Student: The target is a DUF4258 domain-containing protein from the Parcubacteria group, and the binder is a nanobody.

Target sequence: MKLKFTNHAQYRIEERGISIEDIKFVINNPDFSEINNGKIKCRSLIDGETLVAVYLKSRGEFVILTAYYL

Starting nanobody: QVKLEESGGGSVQAGGSLRLSCAASGHTYGIKAMGWFRQVPGKEREGVARIETGNGDTWYADSVRDRFTISQDNAKNTVYLQMNSLKLEDTAIYYCTLRKADPDDPLSSRKVWGQGTQVTVSS

Modelled complex:
Amino acid sequence: MKLKFTNHAQYRIEERGISIEDIKFVINNPDFSEINNGKIKCRSLIDGETLVAVYLKSRGEFVILTAYYL
Amino acid sequence: QVKLEESGGGSVQAGGSLRLSCAASGHTYGIKAMGWFRQVPGKEREGVARIETGNGDTWYADSVRDRFTISQDNAKNTVYLQMNSLKLEDTAIYYCTLRKADPDDPLSSRKVWGQGTQVTVSS
Repeated sequence: MKLKFTNHAQYRIEERGISIEDIKFVINNPDFSEINNGKIKCRSLIDGETLVAVYLKSRGEFVILTAYYL
Repeated sequence: QVKLEESGGGSVQAGGSLRLSCAASGHTYGIKAMGWFRQVPGKEREGVARIETGNGDTWYADSVRDRFTISQDNAKNTVYLQMNSLKLEDTAIYYCTLRKADPDDPLSSRKVWGQGTQVTVSS
């Protein structure tokens, strides 16, 4: 799985202390996911916290638009 | 290695208050967030409160909103949980946690757990 980040997304993800491993996990193992205007929003419970990720999927690449814990 | 030390737990009557403290020591570079989880025996751990240490943004579980307040003292790498209007259902083991990134890889953050402190609320 190849992840790409927008500059804004990477900055906020680093600031929030969110790991790339957890982002990959929620994309591969969502408890819930939905598609809205081509954007995929998914979430999963990880170690007692719900991680949300929003991404675009194109040509085998995953462009992460945002991620945050609920 | 980074270490977490919780204090301030104990027994209190419903409606009462407690203040938990958690100090991080050792290799404290790269801390991005600190917070509290709780666990009732036989149930899954749940997040209680979290603070992003760099910007001060906070998050609370719905069950504790308006009753609990998380705060930080960045000079001491310490977070506090002020717990007011305690209810029987707040009885749990409370764990301090932090998220720390490796210096060379800011997307490699990992969670570190304290040993936990018991909070018991009685009627």

How does the starting design sit?

Tutor: All structures and binding changes here come from prediction, not measurement. Numbering is sequential along each chain, with no antibody scheme.

The binder's Arg50 in CDR2 and Arg99 and Lys111 in CDR3 form salt bridges with target Glu49. Nearby, framework Phe37 and Gly47 meet target Gly48. CDR2 also faces the target helix bearing Arg12, Glu15 and Arg16, while CDR3 lies along target Glu14, Gly17 and Ile20. This design is our first reference, the best so far against which each round is compared.

Student: What does Arg50Tyr + Leu107Tyr do?

Tutor: Predicted affinity falls sharply. In the reference, Arg50 pairs with target Glu49 and hydrogen-bonds to the backbone of target Tyr69, while Leu107 in CDR3 rests against target Glu14 and bonds backbone to backbone with target Ile20. The variant cannot be placed reliably, and this round cannot separate lost charge from added bulk.

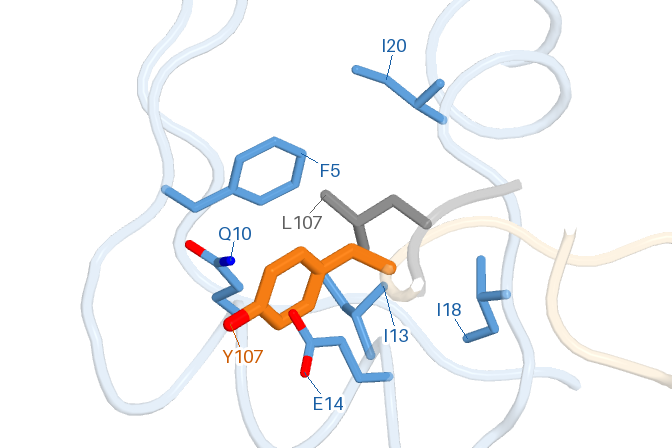
Leu107Tyr is overlaid on the reference pose near target Phe5, Glu14 and Ile20, with the old side chain gray, the new one orange and target residues blue. The close-ups each come from a single predicted structure, whose polar contacts are dashed; some don't hold up in repeat predictions, and the text doesn't count them.

Student: And Lys32Arg + Ser108Val?

Tutor: Predicted affinity falls. Lys32 in CDR1 touches target Gly17, but arginine finds no lasting partner. Ser108 in CDR3 only grazes target Ser19, whereas valine meets target Tyr68. The binder sits differently, so neither mutation can be judged separately.

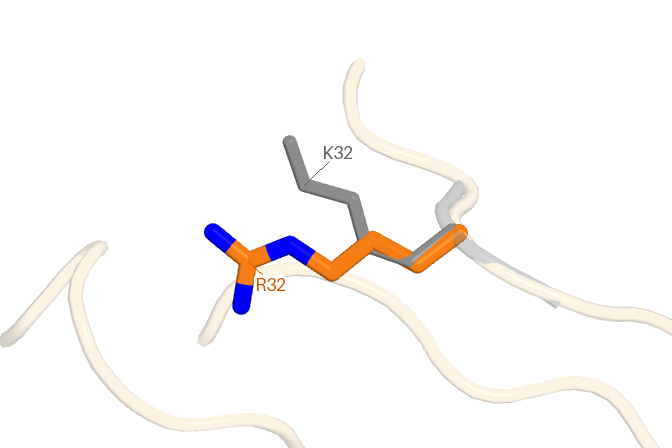
Lys32Arg is shown with the old binder overlaid on the new pose.

Student: What about Leu107Tyr alone?

Tutor: It brings a large fall in predicted affinity. No dependable pose replaces leucine's contacts with target Glu14 and Ile20. The larger, hydroxyl-bearing ring may fit poorly, and it could account for the first round's result by itself.

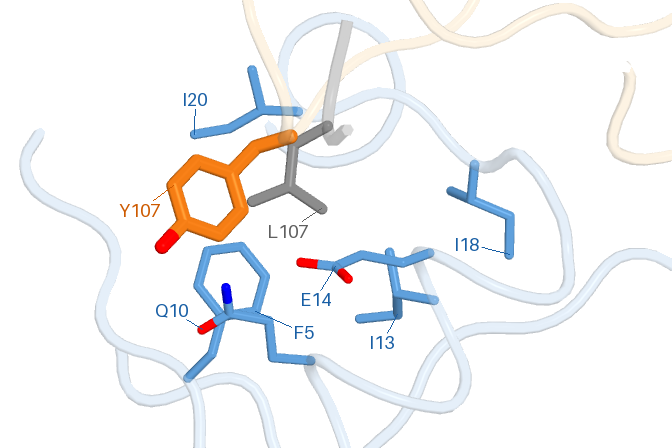
Leu107Tyr is overlaid on the reference pose beside target Phe5, Glu14 and Ile20.

Student: How does Arg99His + Ser108Thr fare?

Tutor: The pair lowers predicted affinity. Arg99 pairs with target Glu49, and both hydrogen-bonds to and lies against target Tyr69. Histidine is shorter and mostly neutral, a plausible handicap, but the placement is uncertain and position 108 changes too.

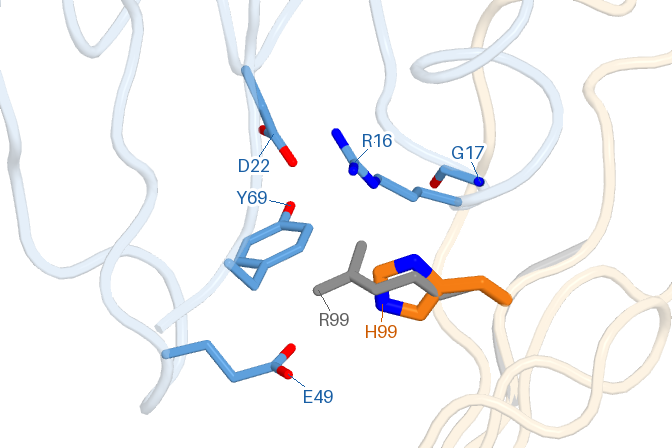
Arg99His is overlaid on the reference pose near target Asp22, Glu49 and Tyr69.

Student: What happens with Lys111Ile?

Tutor: Predicted affinity falls. The lysine forms salt bridges with target Asp47 and Glu49 and bonds to the Asp47 backbone. Isoleucine's side chain can do neither, which probably matters at this acidic patch, though no clear pose emerges.

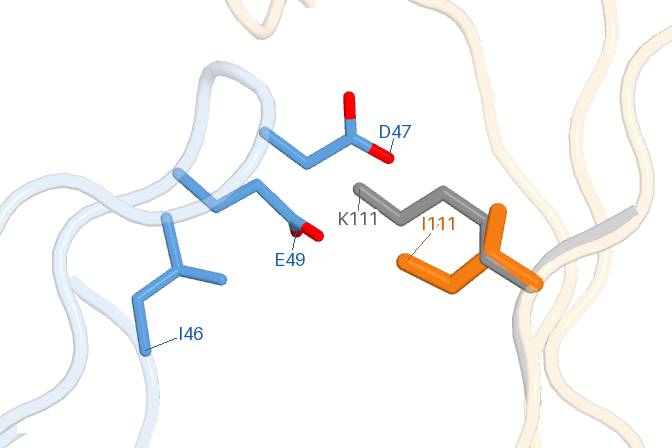
Lys111Ile is overlaid on the reference pose near target Ile46, Asp47 and Glu49.

Student: And Glu52Asp + Pro106Leu?

Tutor: The fall in predicted affinity is steep. Glu52 in CDR2 pairs with target Arg16, and Pro106 in CDR3 touches target Glu14. Aspartate shortens the reach and leucine frees the backbone. Either could hurt, and there is no trustworthy pose to consult.

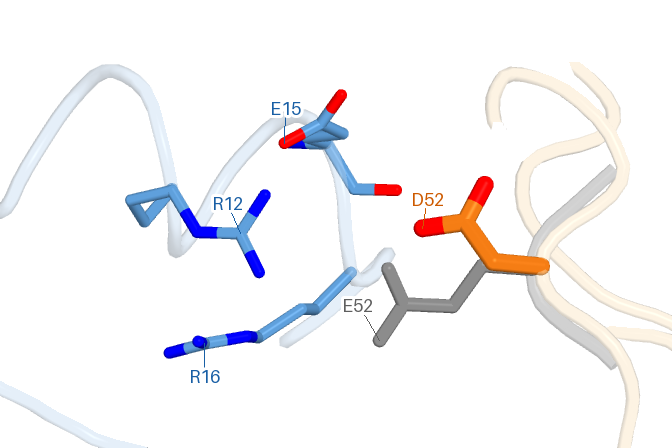
Glu52Asp is overlaid on the reference pose facing target Arg12, Glu15 and Arg16.

Student: What about Ser108Asn + Ser109Val?

Tutor: Predicted affinity rises sharply, and this becomes the reference. Ser109 in CDR3 touches target Gly17 and hydrogen-bonds to its backbone. Valine gives up that bond but spreads across target Gly17, Ile18 and Ser19, while Asn108 holds no stable contact. Broader packing on this loop is the likely gain, although neither mutation is tested alone.

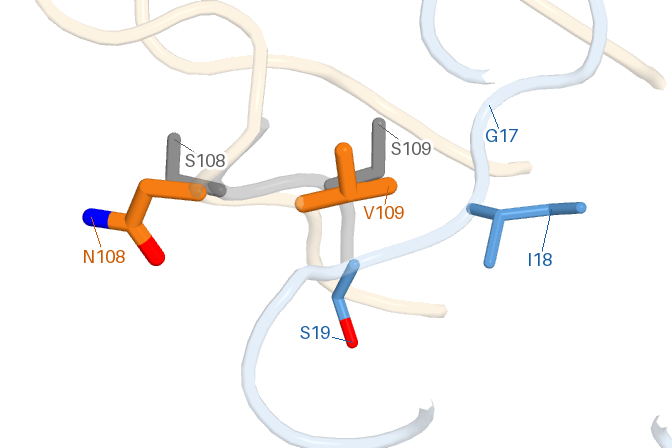
Ser108Asn + Ser109Val is shown with target Gly17, Ile18 and Ser19.

Student: What does Arg99Thr do from there?

Tutor: Predicted affinity drops a long way. Threonine is too short and neutral to reproduce arginine's hold on target Glu49 and Tyr69, and the binder's position becomes uncertain. Together with the histidine variant, this suggests a need for length and positive charge.

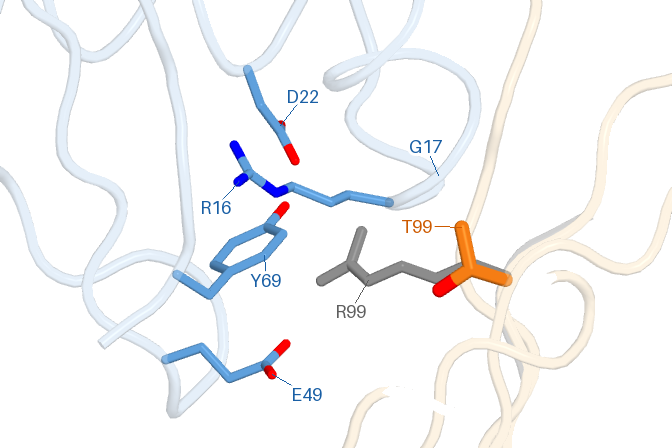
Arg99Thr is overlaid on the reference pose near target Asp22, Glu49 and Tyr69.

Student: And Glu52Trp?

Tutor: It greatly lowers predicted affinity. Tryptophan still lies against target Arg16 and bonds to its backbone, but cannot form the salt bridge. Binder Asn55 also loses its hydrogen bond to target Glu15, and binder Asp57 its salt bridge to target Arg12, so the bulky ring seems to unsettle its CDR2 neighbors.

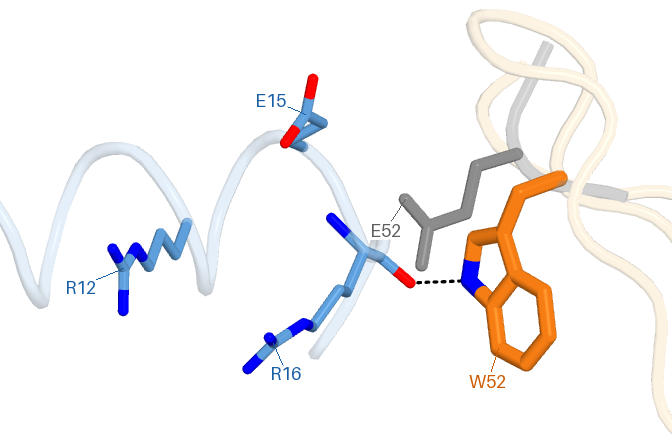
Glu52Trp is shown with target Arg12, Glu15 and Arg16.

Student: How about Arg50Glu + Leu107Phe?

Tutor: Predicted affinity falls heavily. Glutamate would put a negative charge beside target Glu49, where arginine offers a positive one. Phenylalanine enlarges a side chain that now nestles against target Phe5, Glu14 and Ile20. Without a reliable pose, repulsion and crowding remain inferences.

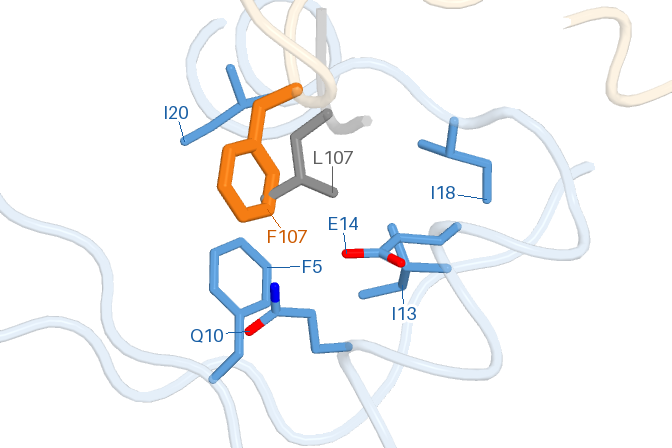
Leu107Phe is overlaid on the reference pose near target Phe5, Glu14 and Ile20.

Student: And Leu107Phe by itself?

Tutor: Predicted affinity falls, though less, suggesting that Arg50Glu adds harm of its own. Phenylalanine keeps target Phe5 and Ile20 but trades Glu14 for Gln10 and Ile13. Binder Val109 loses target Ile18, as if the ring nudges CDR3 aside.

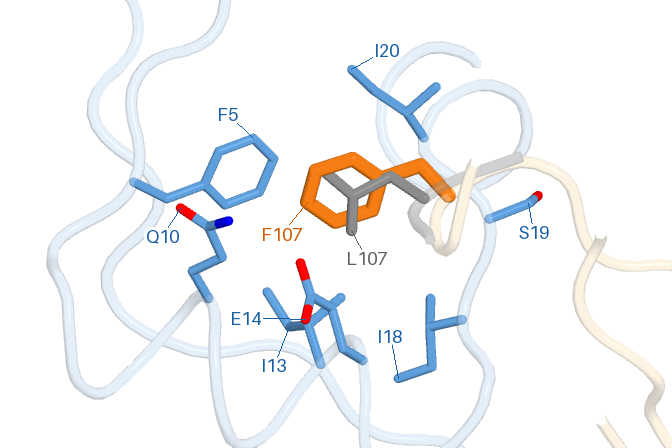
Leu107Phe is shown among target Phe5, Gln10, Ile13 and Ile20.

Student: What comes of Lys32Phe + Asp57Asn?

Tutor: A large drop in predicted affinity. In the reference, Lys32 touches target Gly17 and Asp57 pairs with target Arg12. Both mutations remove charge near a highly charged helix, but the variant has no convincing placement, so the cause stays open.

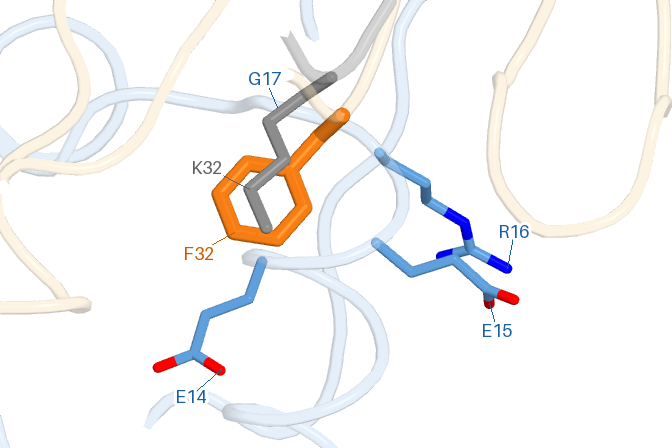
Lys32Phe is shown near target Glu14, Glu15, Arg16 and Gly17.

Student: What about Leu107Gly?

Tutor: Predicted affinity goes down. The backbone bond to target Ile20 survives, but packing against target Phe5, Glu14 and Ile20 disappears. Binder Arg50 gains a bond to the backbone of target Leu70, apparently too little compensation.

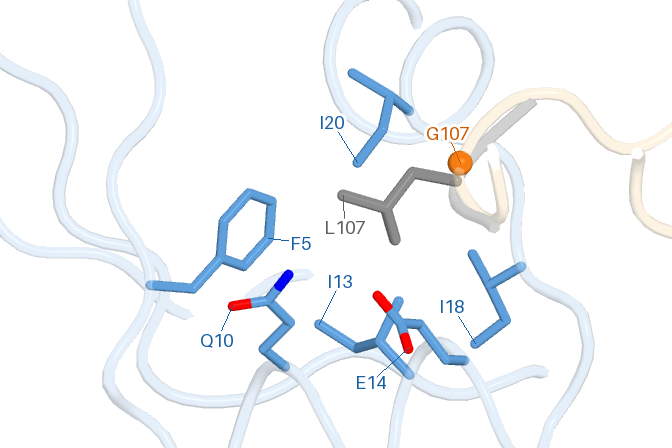
Leu107Gly is shown with target Phe5, Glu14 and Ile20.

Student: And Leu107Val?

Tutor: Here predicted affinity falls sharply. Valine keeps target Ile20 but misses Phe5 and Glu14. Binder Arg50 again reaches target Leu70 and binder Glu52 escapes the like charge of target Glu15, but Asp57 loses target Arg12. Shorter reach may explain a fall, though the local contacts do not explain why valine fares worse than glycine.

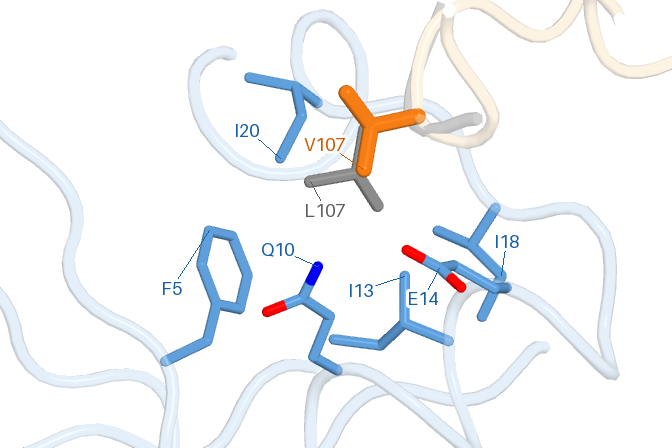
Leu107Val is shown with target Phe5, Glu14 and Ile20.

Student: How does Lys32Asn + Val109Gln do?

Tutor: It lowers predicted affinity. Asn32 exchanges contact with target Gly17 for a bond to the Glu14 backbone, and Gln109 covers the same loop residues as valine. Binder Arg99 gains target Gly17, Leu107 shifts its packing from target Ile20 to Gln10, and Lys111 loses its bond to the target Asp47 backbone. That rearrangement may be the cost.

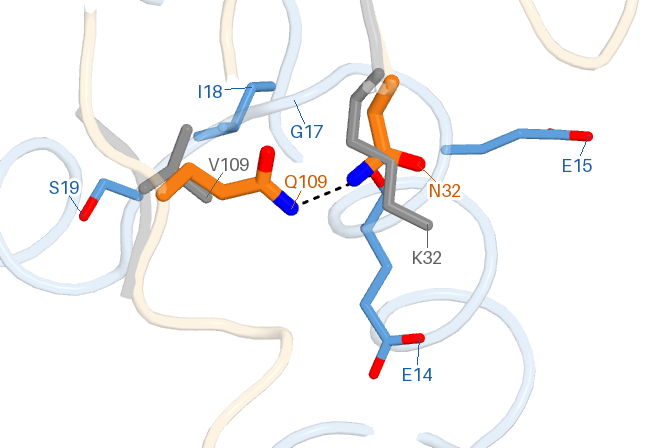
Lys32Asn + Val109Gln is shown with target Glu14, Gly17, Ile18 and Ser19.

Student: What about Glu52Asp + Pro106Glu?

Tutor: Predicted affinity falls steeply, and the pose is unresolved. Aspartate may reach target Arg16 poorly, while Glu106 would bring a like charge to target Glu14, where proline rests. Both rounds containing Glu52Asp also remove that proline, so the effects cannot be separated.

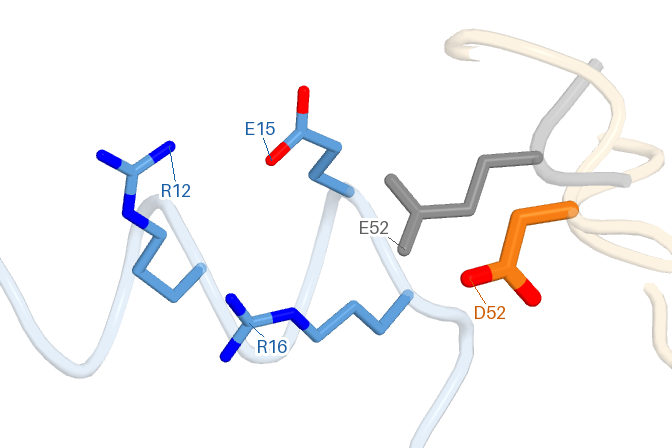
Glu52Asp is shown with target Arg12, Glu15 and Arg16.

Student: And Trp59Tyr?

Tutor: Predicted affinity rises, making this the new reference. Trp59 in CDR2 leans on target Leu70, whereas the smaller tyrosine has no persistent contact, and binder Glu52 loses its salt bridge to target Arg16. The contacts do not explain this gain.

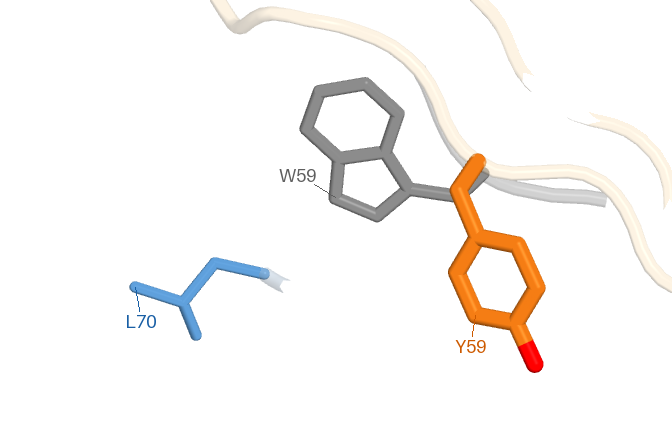
Trp59Tyr is shown beside target Leu70.

Student: What does Ala101Pro + Leu107Ser do?

Tutor: Predicted affinity drops sharply. Position 101 in CDR3 has no regular target partner either way. Serine keeps target Ile20 but loses Phe5 and Glu14, and binder Pro106 also leaves Glu14. Binder Glu52 regains its salt bridge and Val109 adds a backbone hydrogen bond with target Ser19, but lost packing or a proline-constrained loop may outweigh them.

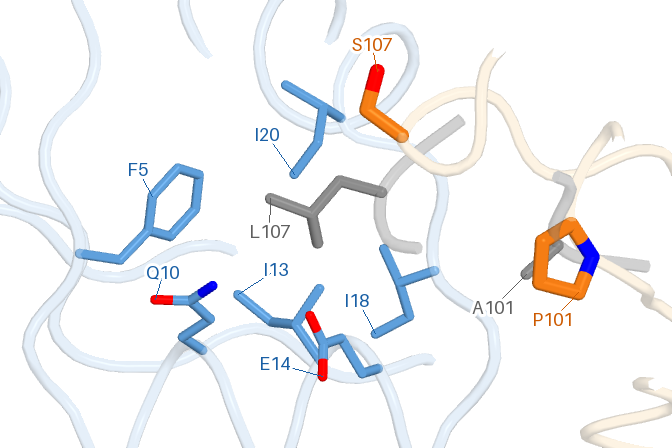
Ala101Pro + Leu107Ser is shown with target Phe5, Glu14 and Ile20.

Student: And Arg50Gly + Asn55Leu?

Tutor: Predicted affinity falls. Glycine gives up target Glu49 and Tyr69, and Leu55 touches target Glu15 without asparagine's hydrogen bond. Binder Tyr59 steps in at Glu49 and Tyr69, and binder Lys32 pairs with Glu15, which may soften the loss.

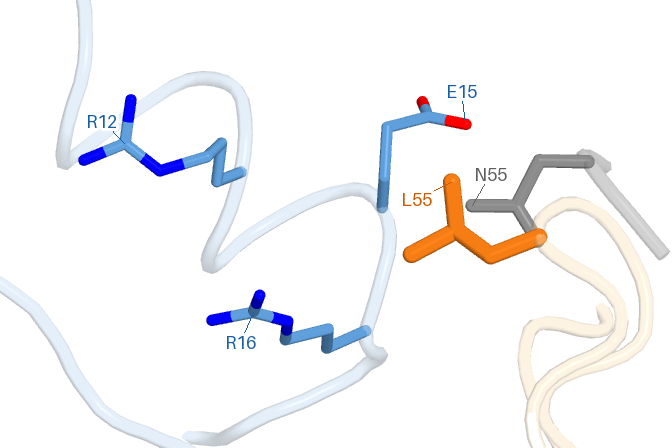
Asn55Leu is shown with target Arg12, Glu15 and Arg16.

Student: Which design is best overall?

Tutor: The one carrying Trp59Tyr + Ser108Asn + Ser109Val. Its predicted affinity is far above the start, and its interface is modelled with confidence.

Final sequence: QVKLEESGGGSVQAGGSLRLSCAASGHTYGIKAMGWFRQVPGKEREGVARIETGNGDTYYADSVRDRFTISQDNAKNTVYLQMNSLKLEDTAIYYCTLRKADPDDPLNVRKVWGQGTQVTVSS

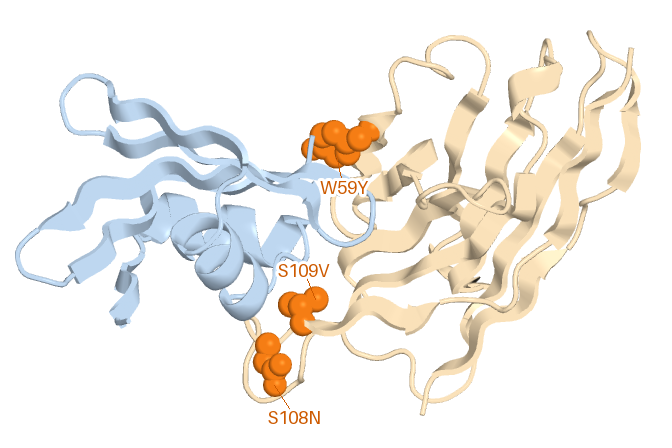
The final complex shows the target in pale blue and the binder in pale orange, with side chains that differ from the start as orange spheres.

Student: So what does this target want from a binder?

Tutor: The predictions favor long, positive side chains around target Glu49, supplied by binder Arg50, Arg99 and Lys111. The arginines also engage target Tyr69, and in the final design Arg99 reaches target Asp22. Framework Phe37, Gly47 and Trp113 support the neighboring target loop.

They also favor closely fitted nonpolar residues in CDR3: Pro106 against target Glu14, Leu107 against target Phe5, Glu14 and Ile20, and Val109, introduced with Asn108, across target Gly17 to Ser19. Leucine beats every replacement tried at 107, larger or smaller. In CDR2, the favored design keeps Glu52 against target Arg16 and Asn55 bonded to target Glu15, with tyrosine at 59.

The changes to avoid, on these predictions, are removing or reversing the positive charges, resizing residue 107 and putting a bulky ring at 52.